Target, phosphoribosylglycinamide formyltransferase 1 (possibly a single domain of it): MRIMSPEFIRHYKNRVLNIHPALLPSFPGLHSQKQAVVYGAKYSGCTVHFADEGVDTGPIIIQQVVQVKDRDTEATLAKRILSQEHKIYPKAVELFAKGKIKISGRKTFIKN

Starting binder, a 92-residue minibinder: RSRRGILFFVPPPSPEEFKEMLREQLGPDAREEYLEKVAAHAEEFRRAAVRLAIRLARRPSRRRSRREAQREWRRKLRELFRRFLRRRFGLR

This is the structural model for those sequences.
């Protein structure tokens, strides 16, 4: 099996980290910031999770809450969420690389 | 269709995985003795790959699909591996 082949990637379950611009399980899939604004949510955020076969369904690693303001559009909310994505995504990658993430069923735990 | 979040793959290369990468680079005639000598540096490469993954995660492109992000990660990891071999061992 060659490193970087499609077979190699599929073989390493729980080694793909995805970031989604919502507080999963809320607002999965496309246009999650627009979903939040249209729904009238008071809070949204971003979620780092392990990718699996589903859409935004793998175990959650880190979440960060972001306020939805009364006059937010999809664009203004997305910008506010993005600043937090830039913080939690590299943090999750670092924790994973240091072997500090334990997975048990659907739950994750950060080791000290 | 619109874009979802940004996706990174962070594979930790075991010594055996690192040797397999070397066999691909060096070809079927590579001596096991040489593979073992070079594979002793697997941890150094792993640390470099982690630093690359962290850099990419700090500045994710919001317009890239999951598939595009994986391709970019694979391309950059291959470039890093090739550069690593050149620096340490003068390999082509």
């Amino acid at each position: 099996m060659r490193i970087m082949s499609p077979e190699f990637i599929r073989h390493y379950k729980n080694r793909v980290l995805n970031i989604h611009p919502a507080l999963l399980p809320s607002f999965p899939g496309l246009h999650s910031q627009k979903q939040a604004v249209v729904y009238g949510a008071k809070y949204s955020g971003c979620t780092v999770h392990f990718a699996d076969e589903g859409v935004d369904t793998g175990p959650i690693i880190i979440q960060q809450v972001v306020q939805v303001k009364d006059r937010d559009t999809e664009a203004t909310l997305a910008k506010r969420i993005l600043s937090q994505e830039h913080k939690i995504y590299p943090k999750a990658v670092e924790l994973f690389a240091k072997g500090k993430i334990k997975i048990s069923g659907r739950k994750t735990f950060i080791k000290n | 269709r619109s874009r979802r979040g940004i996706l990174f793959f962070v594979p930790p290369p075991s010594p055996e995985e690192f040797k397999e990468m070397l066999r691909e680079q060096l070809g079927p005639d590579a001596r096991e003795e040489y593979l073992e000598k070079v594979a002793a540096h697997a941890e150094e490469f792993r640390r470099a790959a982690v630093r690359l993954a962290i850099r990419l995660a700090r500045r994710p492109s919001r317009r890239r699909s999951r598939r595009e992000a994986q391709r970019e990660w694979r391309r950059k990891l291959r470039e890093l591996f090739r550069r690593f071999l050149r620096r340490r061992f003068g390999l082509r």

The binder's strand, residues 6–9, pairs with the target's strand around L17 and I19. Its first helix approaches target I3 and Y12, while its second lies along the target helix bearing Y89, P90, V93 and A97. All structures and outcomes here are a computer model's view of the interface, and none comes from the lab. Each variant is compared with the baseline, the best design so far.

## E20I

Binder E20, in the first helix, grazes target M1. Is E20I a predicted gain or loss for binding?

Prediction: Seemingly neither, so the baseline stays. I20 cannot be placed with confidence, leaving no evidence that a hydrophobic side chain helps here.

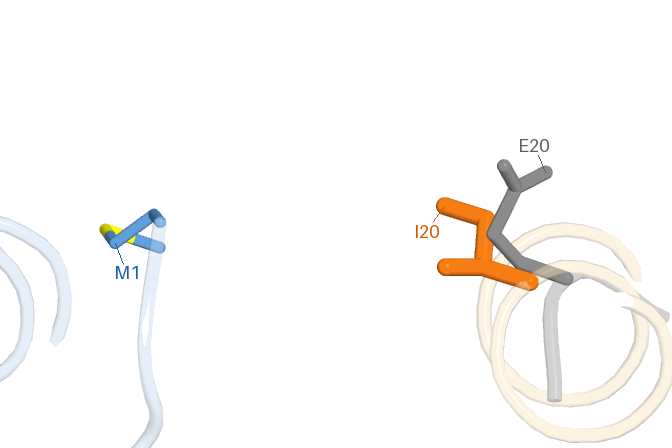
E20I beside target M1, with the old side chain gray, the new one orange and target residues blue. Here and below, any dashes link polar atoms that lie close in one sampled model; some don't hold up in repeat predictions, and the text doesn't count them.

## R4E

Binder R4, in the loop before the strand, has no lasting target contact. Is the modelled effect of R4E on affinity positive, negative or null?

Prediction: Null, and R4 remains. E4 finds no steady partner either, perhaps why reversing the charge matters little. The pose shifts, with binder L7 taking over from I6 against target Y89.

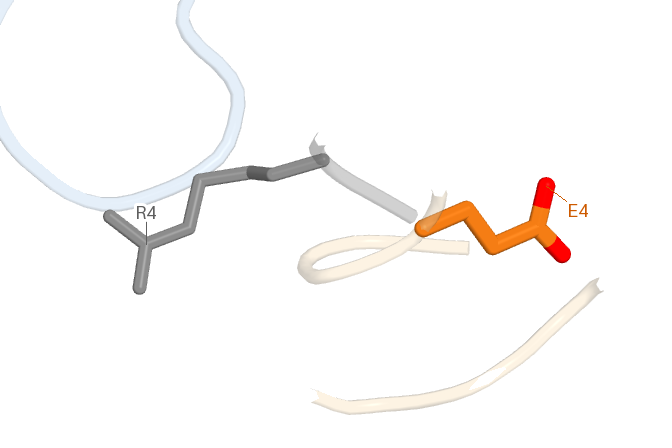
R4E, with the old binder laid onto the new pose and no target residue near enough to draw.

## L7K/F8Y

In the binder's strand, L7 rests against target V16 and N18, while F8 packs on target Y89 and makes backbone hydrogen bonds to L17 and Y89. Is L7K/F8Y likely to harm binding?

Prediction: Yes, likely harmful, and the pair is dropped. Neither new residue has a reliable placement. An added charge or hydroxyl may be hard to bury here, but their effects cannot be separated.

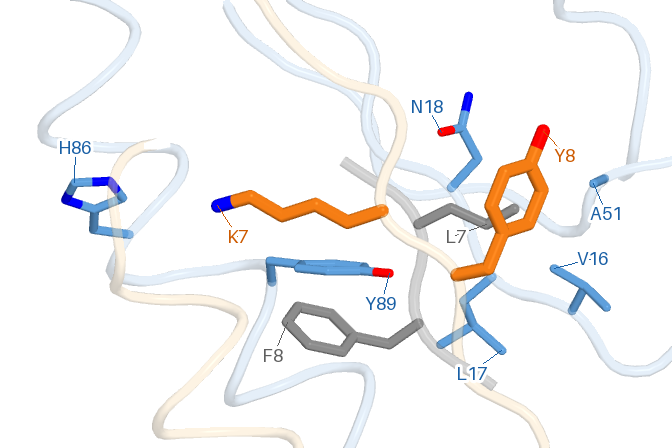
L7K/F8Y among target V16, L17, N18 and Y89.

## V50I/A57L

On the binder's second helix, V50 touches target A97, and A57 touches Y89 and P90. Is V50I/A57L a predicted upgrade or downgrade?

Prediction: A sideways move, and neither is kept. I50 retains A97 and L57 adds target V93, but the pose shifts and binder F9 leaves target R15. The changes may offset each other.

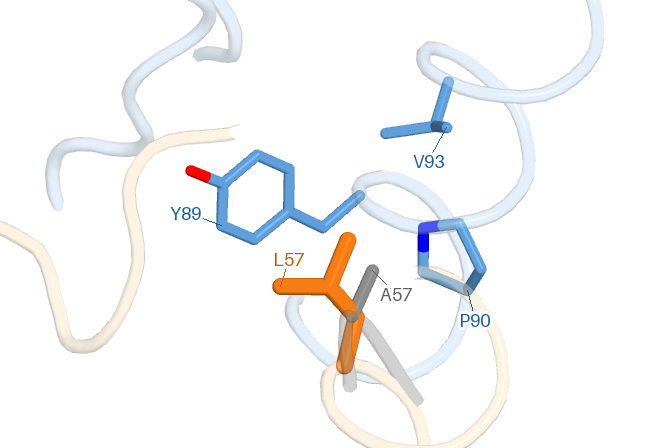
A57L with target Y89, P90 and V93.

## R66K

Binder R66, in the third helix, only brushes target N18. Does R66K compromise modelled recognition of the target?

Prediction: No, recognition is essentially unaffected, and R66 stays. The position of K66 is uncertain, though keeping the charge at a marginal contact plausibly changes little.

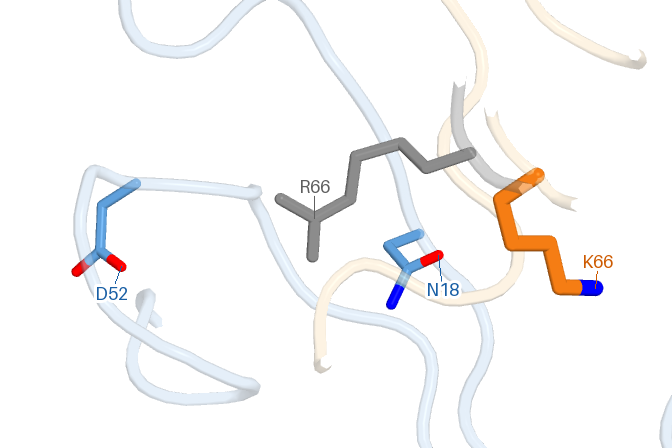
R66K near target N18 and D52, with the variant laid onto the earlier pose.

## G5M

Binder G5, just before the strand, lightly touches target N18, I19 and P21. Is G5M expected to bind more strongly than the baseline?

Prediction: No, about equally, so glycine remains. M5 has no dependable pose, and the contacts offer no explanation.

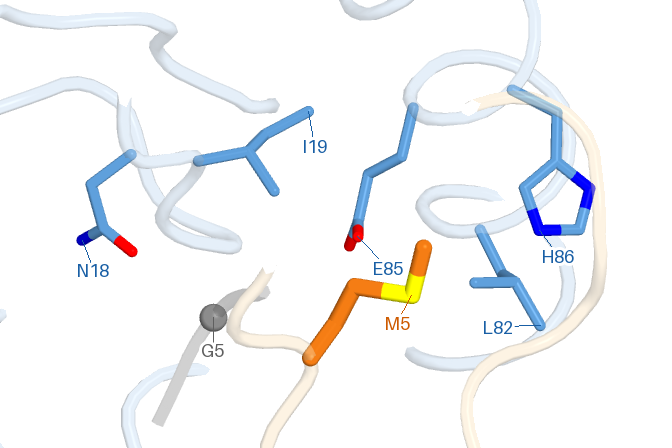
G5M near target N18, I19 and H86.

## M21F

Binder M21, in the first helix, packs against target I3. Would you call M21F a predicted gain or loss?

Prediction: Seemingly a gain, and it becomes the baseline. In a shifted pose, F21 packs on target Y12, as does binder E24, while binder E17 loses its hydrogen bond and packing there. Binder R4 gains a salt bridge to target D56, and V10 reaches target A97. Pairing two aromatic rings probably helps, although the rearrangement may contribute too.

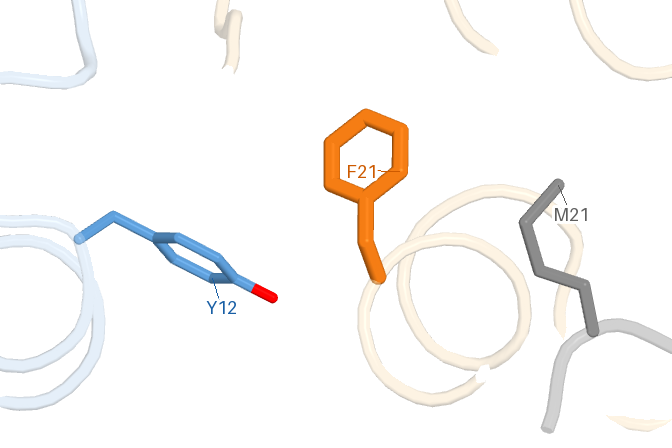
M21F beside target Y12, with the old binder laid onto the new pose.

## R4Y/P60M

Binder R4 now pairs with target D56, and P60, in the loop after the second helix, touches target H86. Is the computed effect of R4Y/P60M on affinity positive, negative or null?

Prediction: Positive, and both are carried forward. Y4 trades the salt bridge for packing on target P21. M60 reaches target I19, E85, H86 and Y89, with a backbone hydrogen bond to H86. Its long, flexible side chain seems suited to this patch, but this variant alone cannot divide the credit.

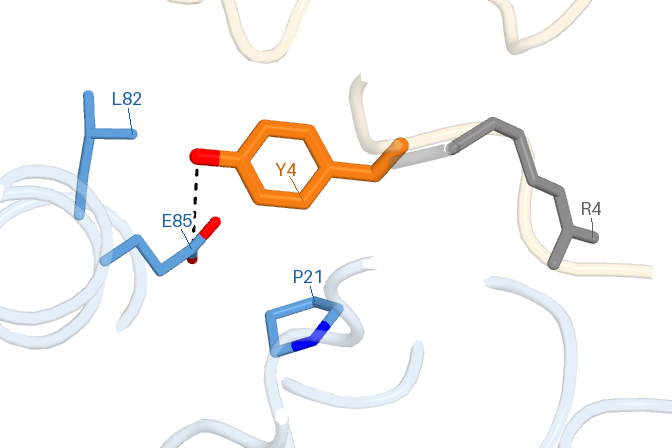
R4Y with target P21, L82 and E85, the old binder laid onto the new pose.

## V50L

Binder V50 sits against target A97. Is V50L likely to hurt binding?

Prediction: Yes, likely harmful, so valine stays. L50 still touches A97, and binder R66 gains a salt bridge to target D56, but binder I54 loses target V93. Since isoleucine was tolerated alongside A57L, leucine's different branching may be what disturbs the packing.

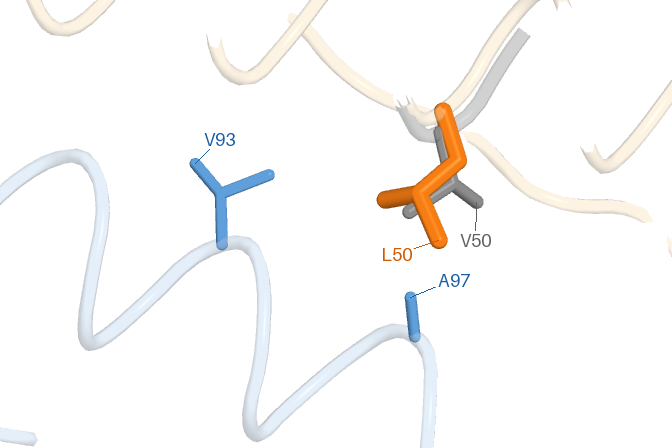
V50L facing target V93 and A97.

## R71K

Binder R71, in the third helix, barely reaches target I3. For modelled binding, is R71K an upgrade or a downgrade?

Prediction: Neither, and the baseline stands. K71 makes no persistent contact, suggesting that the position is peripheral.

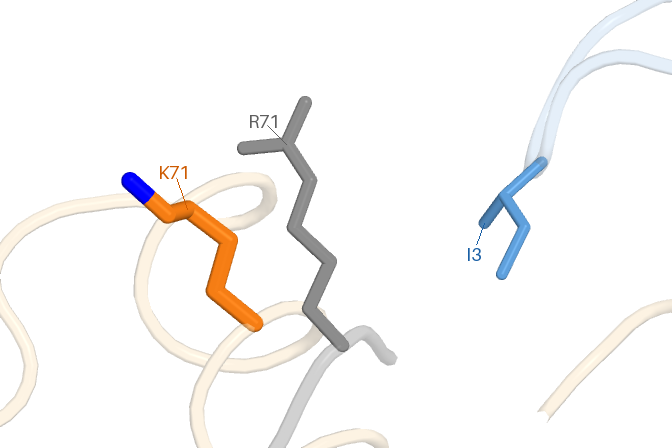
R71K near target I3.

## R1Q

Binder R1, at the chain's start, skims target L30, E53 and V55. Does R1Q compromise predicted recognition?

Prediction: No, it is about unchanged, and R1 is retained. Q1 brushes target G29 and L30, so the charge on this loosely engaged end appears dispensable.

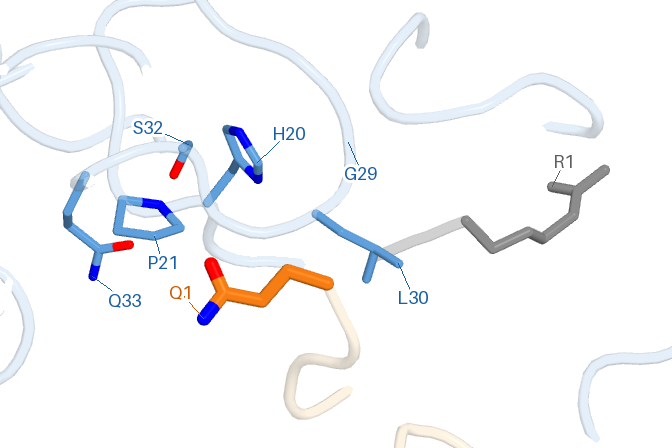
R1Q near target G29 and L30, with the old binder laid onto the new pose.

## F8G

In the current baseline, binder F8 makes only glancing contact with target R15, L17 and V93. Is F8G a stronger predicted binder?

Prediction: No, far weaker, and it is discarded. Yet in the shifted pose, G8 makes backbone hydrogen bonds to target L17 and Y89, and binder V10 bonds to target R15, while binder Q70 leaves target I3. These contacts do not explain the drop. Glycine may loosen the strand and remove bulk that supports the interface.

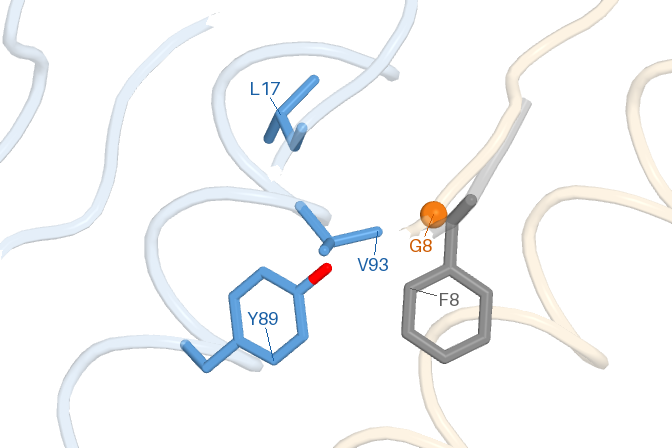
F8G with target L17, Y89 and V93.

## I54L

Binder I54, in the second helix, packs on target V93 and E94. Is I54L a gain or a loss for modelled binding?

Prediction: Seemingly a large loss, so isoleucine remains. L54 keeps V93 but exchanges E94 for P90. The pose shifts, bringing binder F21, Q25 and S61 against target F8, I3 and H86, respectively. The two side chains are the same size, so shape probably decides the fit between these helices.

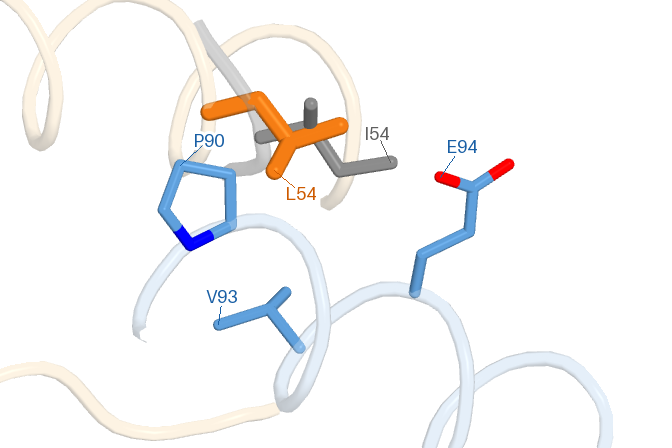
I54L against target P90, V93 and E94.

## F8L/R66E

Binder F8 lightly contacts target R15, L17 and V93, and R66 now rests on target M4. Is the predicted effect of F8L/R66E on affinity positive, negative or null?

Prediction: Null, and neither is adopted. L8 packs on target Y89 and makes backbone hydrogen bonds to L17 and Y89, while E66 keeps M4. Unless the two effects cancel, position 8 seems to need hydrophobic bulk more than a ring.

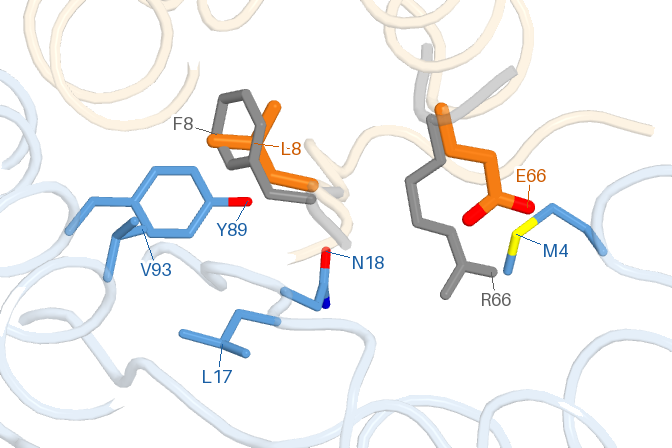
F8L/R66E with target M4, L17, Y89 and V93.

## F9M

Binder F9, in the strand, lies against target Y12 and V16. Is F9M expected to be harmful to binding?

Prediction: No, likely neutral, and F9 stays. M9 keeps Y12 and swaps V16 for R15. Another large nonpolar side chain apparently covers this surface comparably.

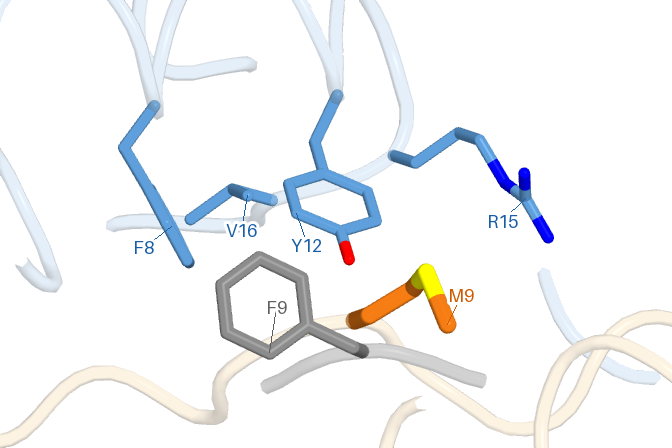
F9M among target F8, Y12, R15 and V16.

## M60P

Binder M60 spans target I19, E85, H86 and Y89, with a backbone hydrogen bond to H86. Is M60P a computed upgrade or downgrade?

Prediction: A downgrade, so methionine is kept. P60 touches only H86 and loses the hydrogen bond, consistent with proline's short reach and missing backbone NH. Because Y4 is unchanged, this isolates a benefit from M60, while the contribution of Y4 remains unknown.

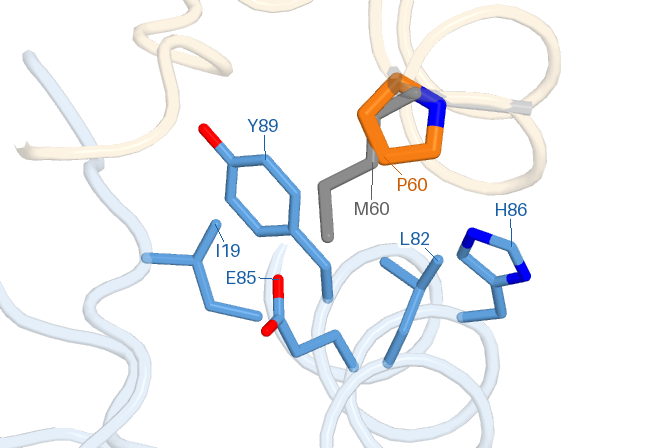
M60P with target I19, E85, H86 and Y89.

## L7Q

Binder L7 now makes a backbone hydrogen bond to target Y89. Does L7Q compromise modelled recognition?

Prediction: No, recognition improves, and L7Q joins the baseline. The pose shifts and Q7 packs on target V16 and N18. Binder F8 gains backbone pairing with target L17, and V10 and P11 gain backbone hydrogen bonds to target R15, although binder Q70 leaves target I3. An uncharged polar side chain may suit the neighboring N18 and let the strands align better.

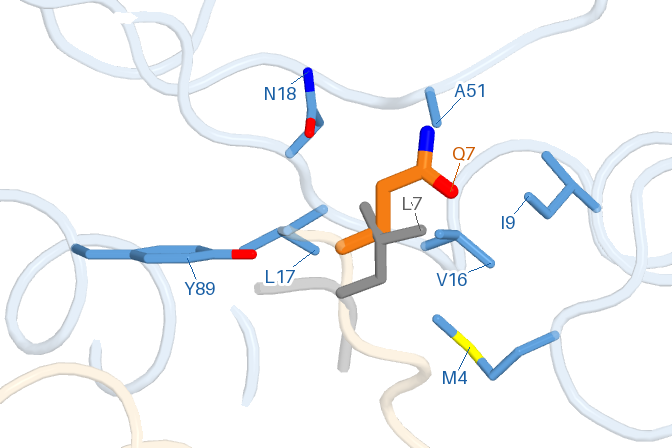
L7Q near target V16, L17, N18 and Y89.

## What the target wants

The best design carries R4Y/L7Q/M21F/P60M. It has a confidently modelled interface and is predicted to bind far better than the start.

Final binder: RSRYGIQFFVPPPSPEEFKEFLREQLGPDAREEYLEKVAAHAEEFRRAAVRLAIRLARRMSRRRSRREAQREWRRKLRELFRRFLRRRFGLR

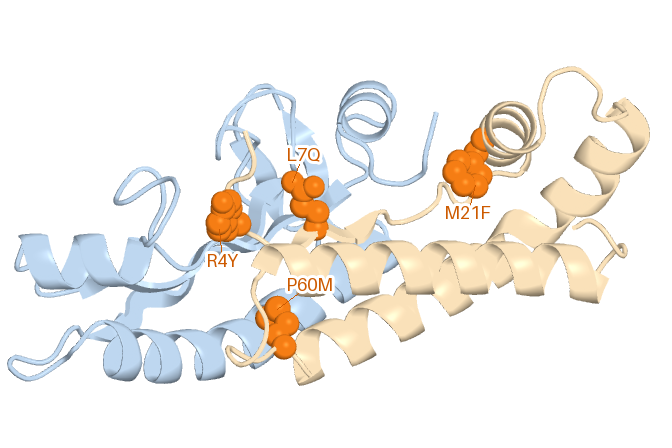
The final complex, with the target pale blue, the binder pale orange and the changed side chains as orange spheres.

The predictions favor a binder whose residues 6–11 hydrogen-bond through their backbone to target R15, L17, N18 and Y89. Within that stretch, they favor glutamine at 7 and large hydrophobic side chains at 8 and 9. Around it, they favor phenylalanine at 21 against target F8 and Y12, and methionine at 60 across target L82, E85, H86 and Y89. The second helix fares well with the beta-branched V50 and I54 against target P90, V93, E94 and A97.

The substitutions tried at binder positions 1, 5, 20, 66 and 71 make little predicted difference. The clearest things to avoid are glycine at 8 and leucine at 54, followed by leucine at 50, proline at 60 and the L7K/F8Y pair.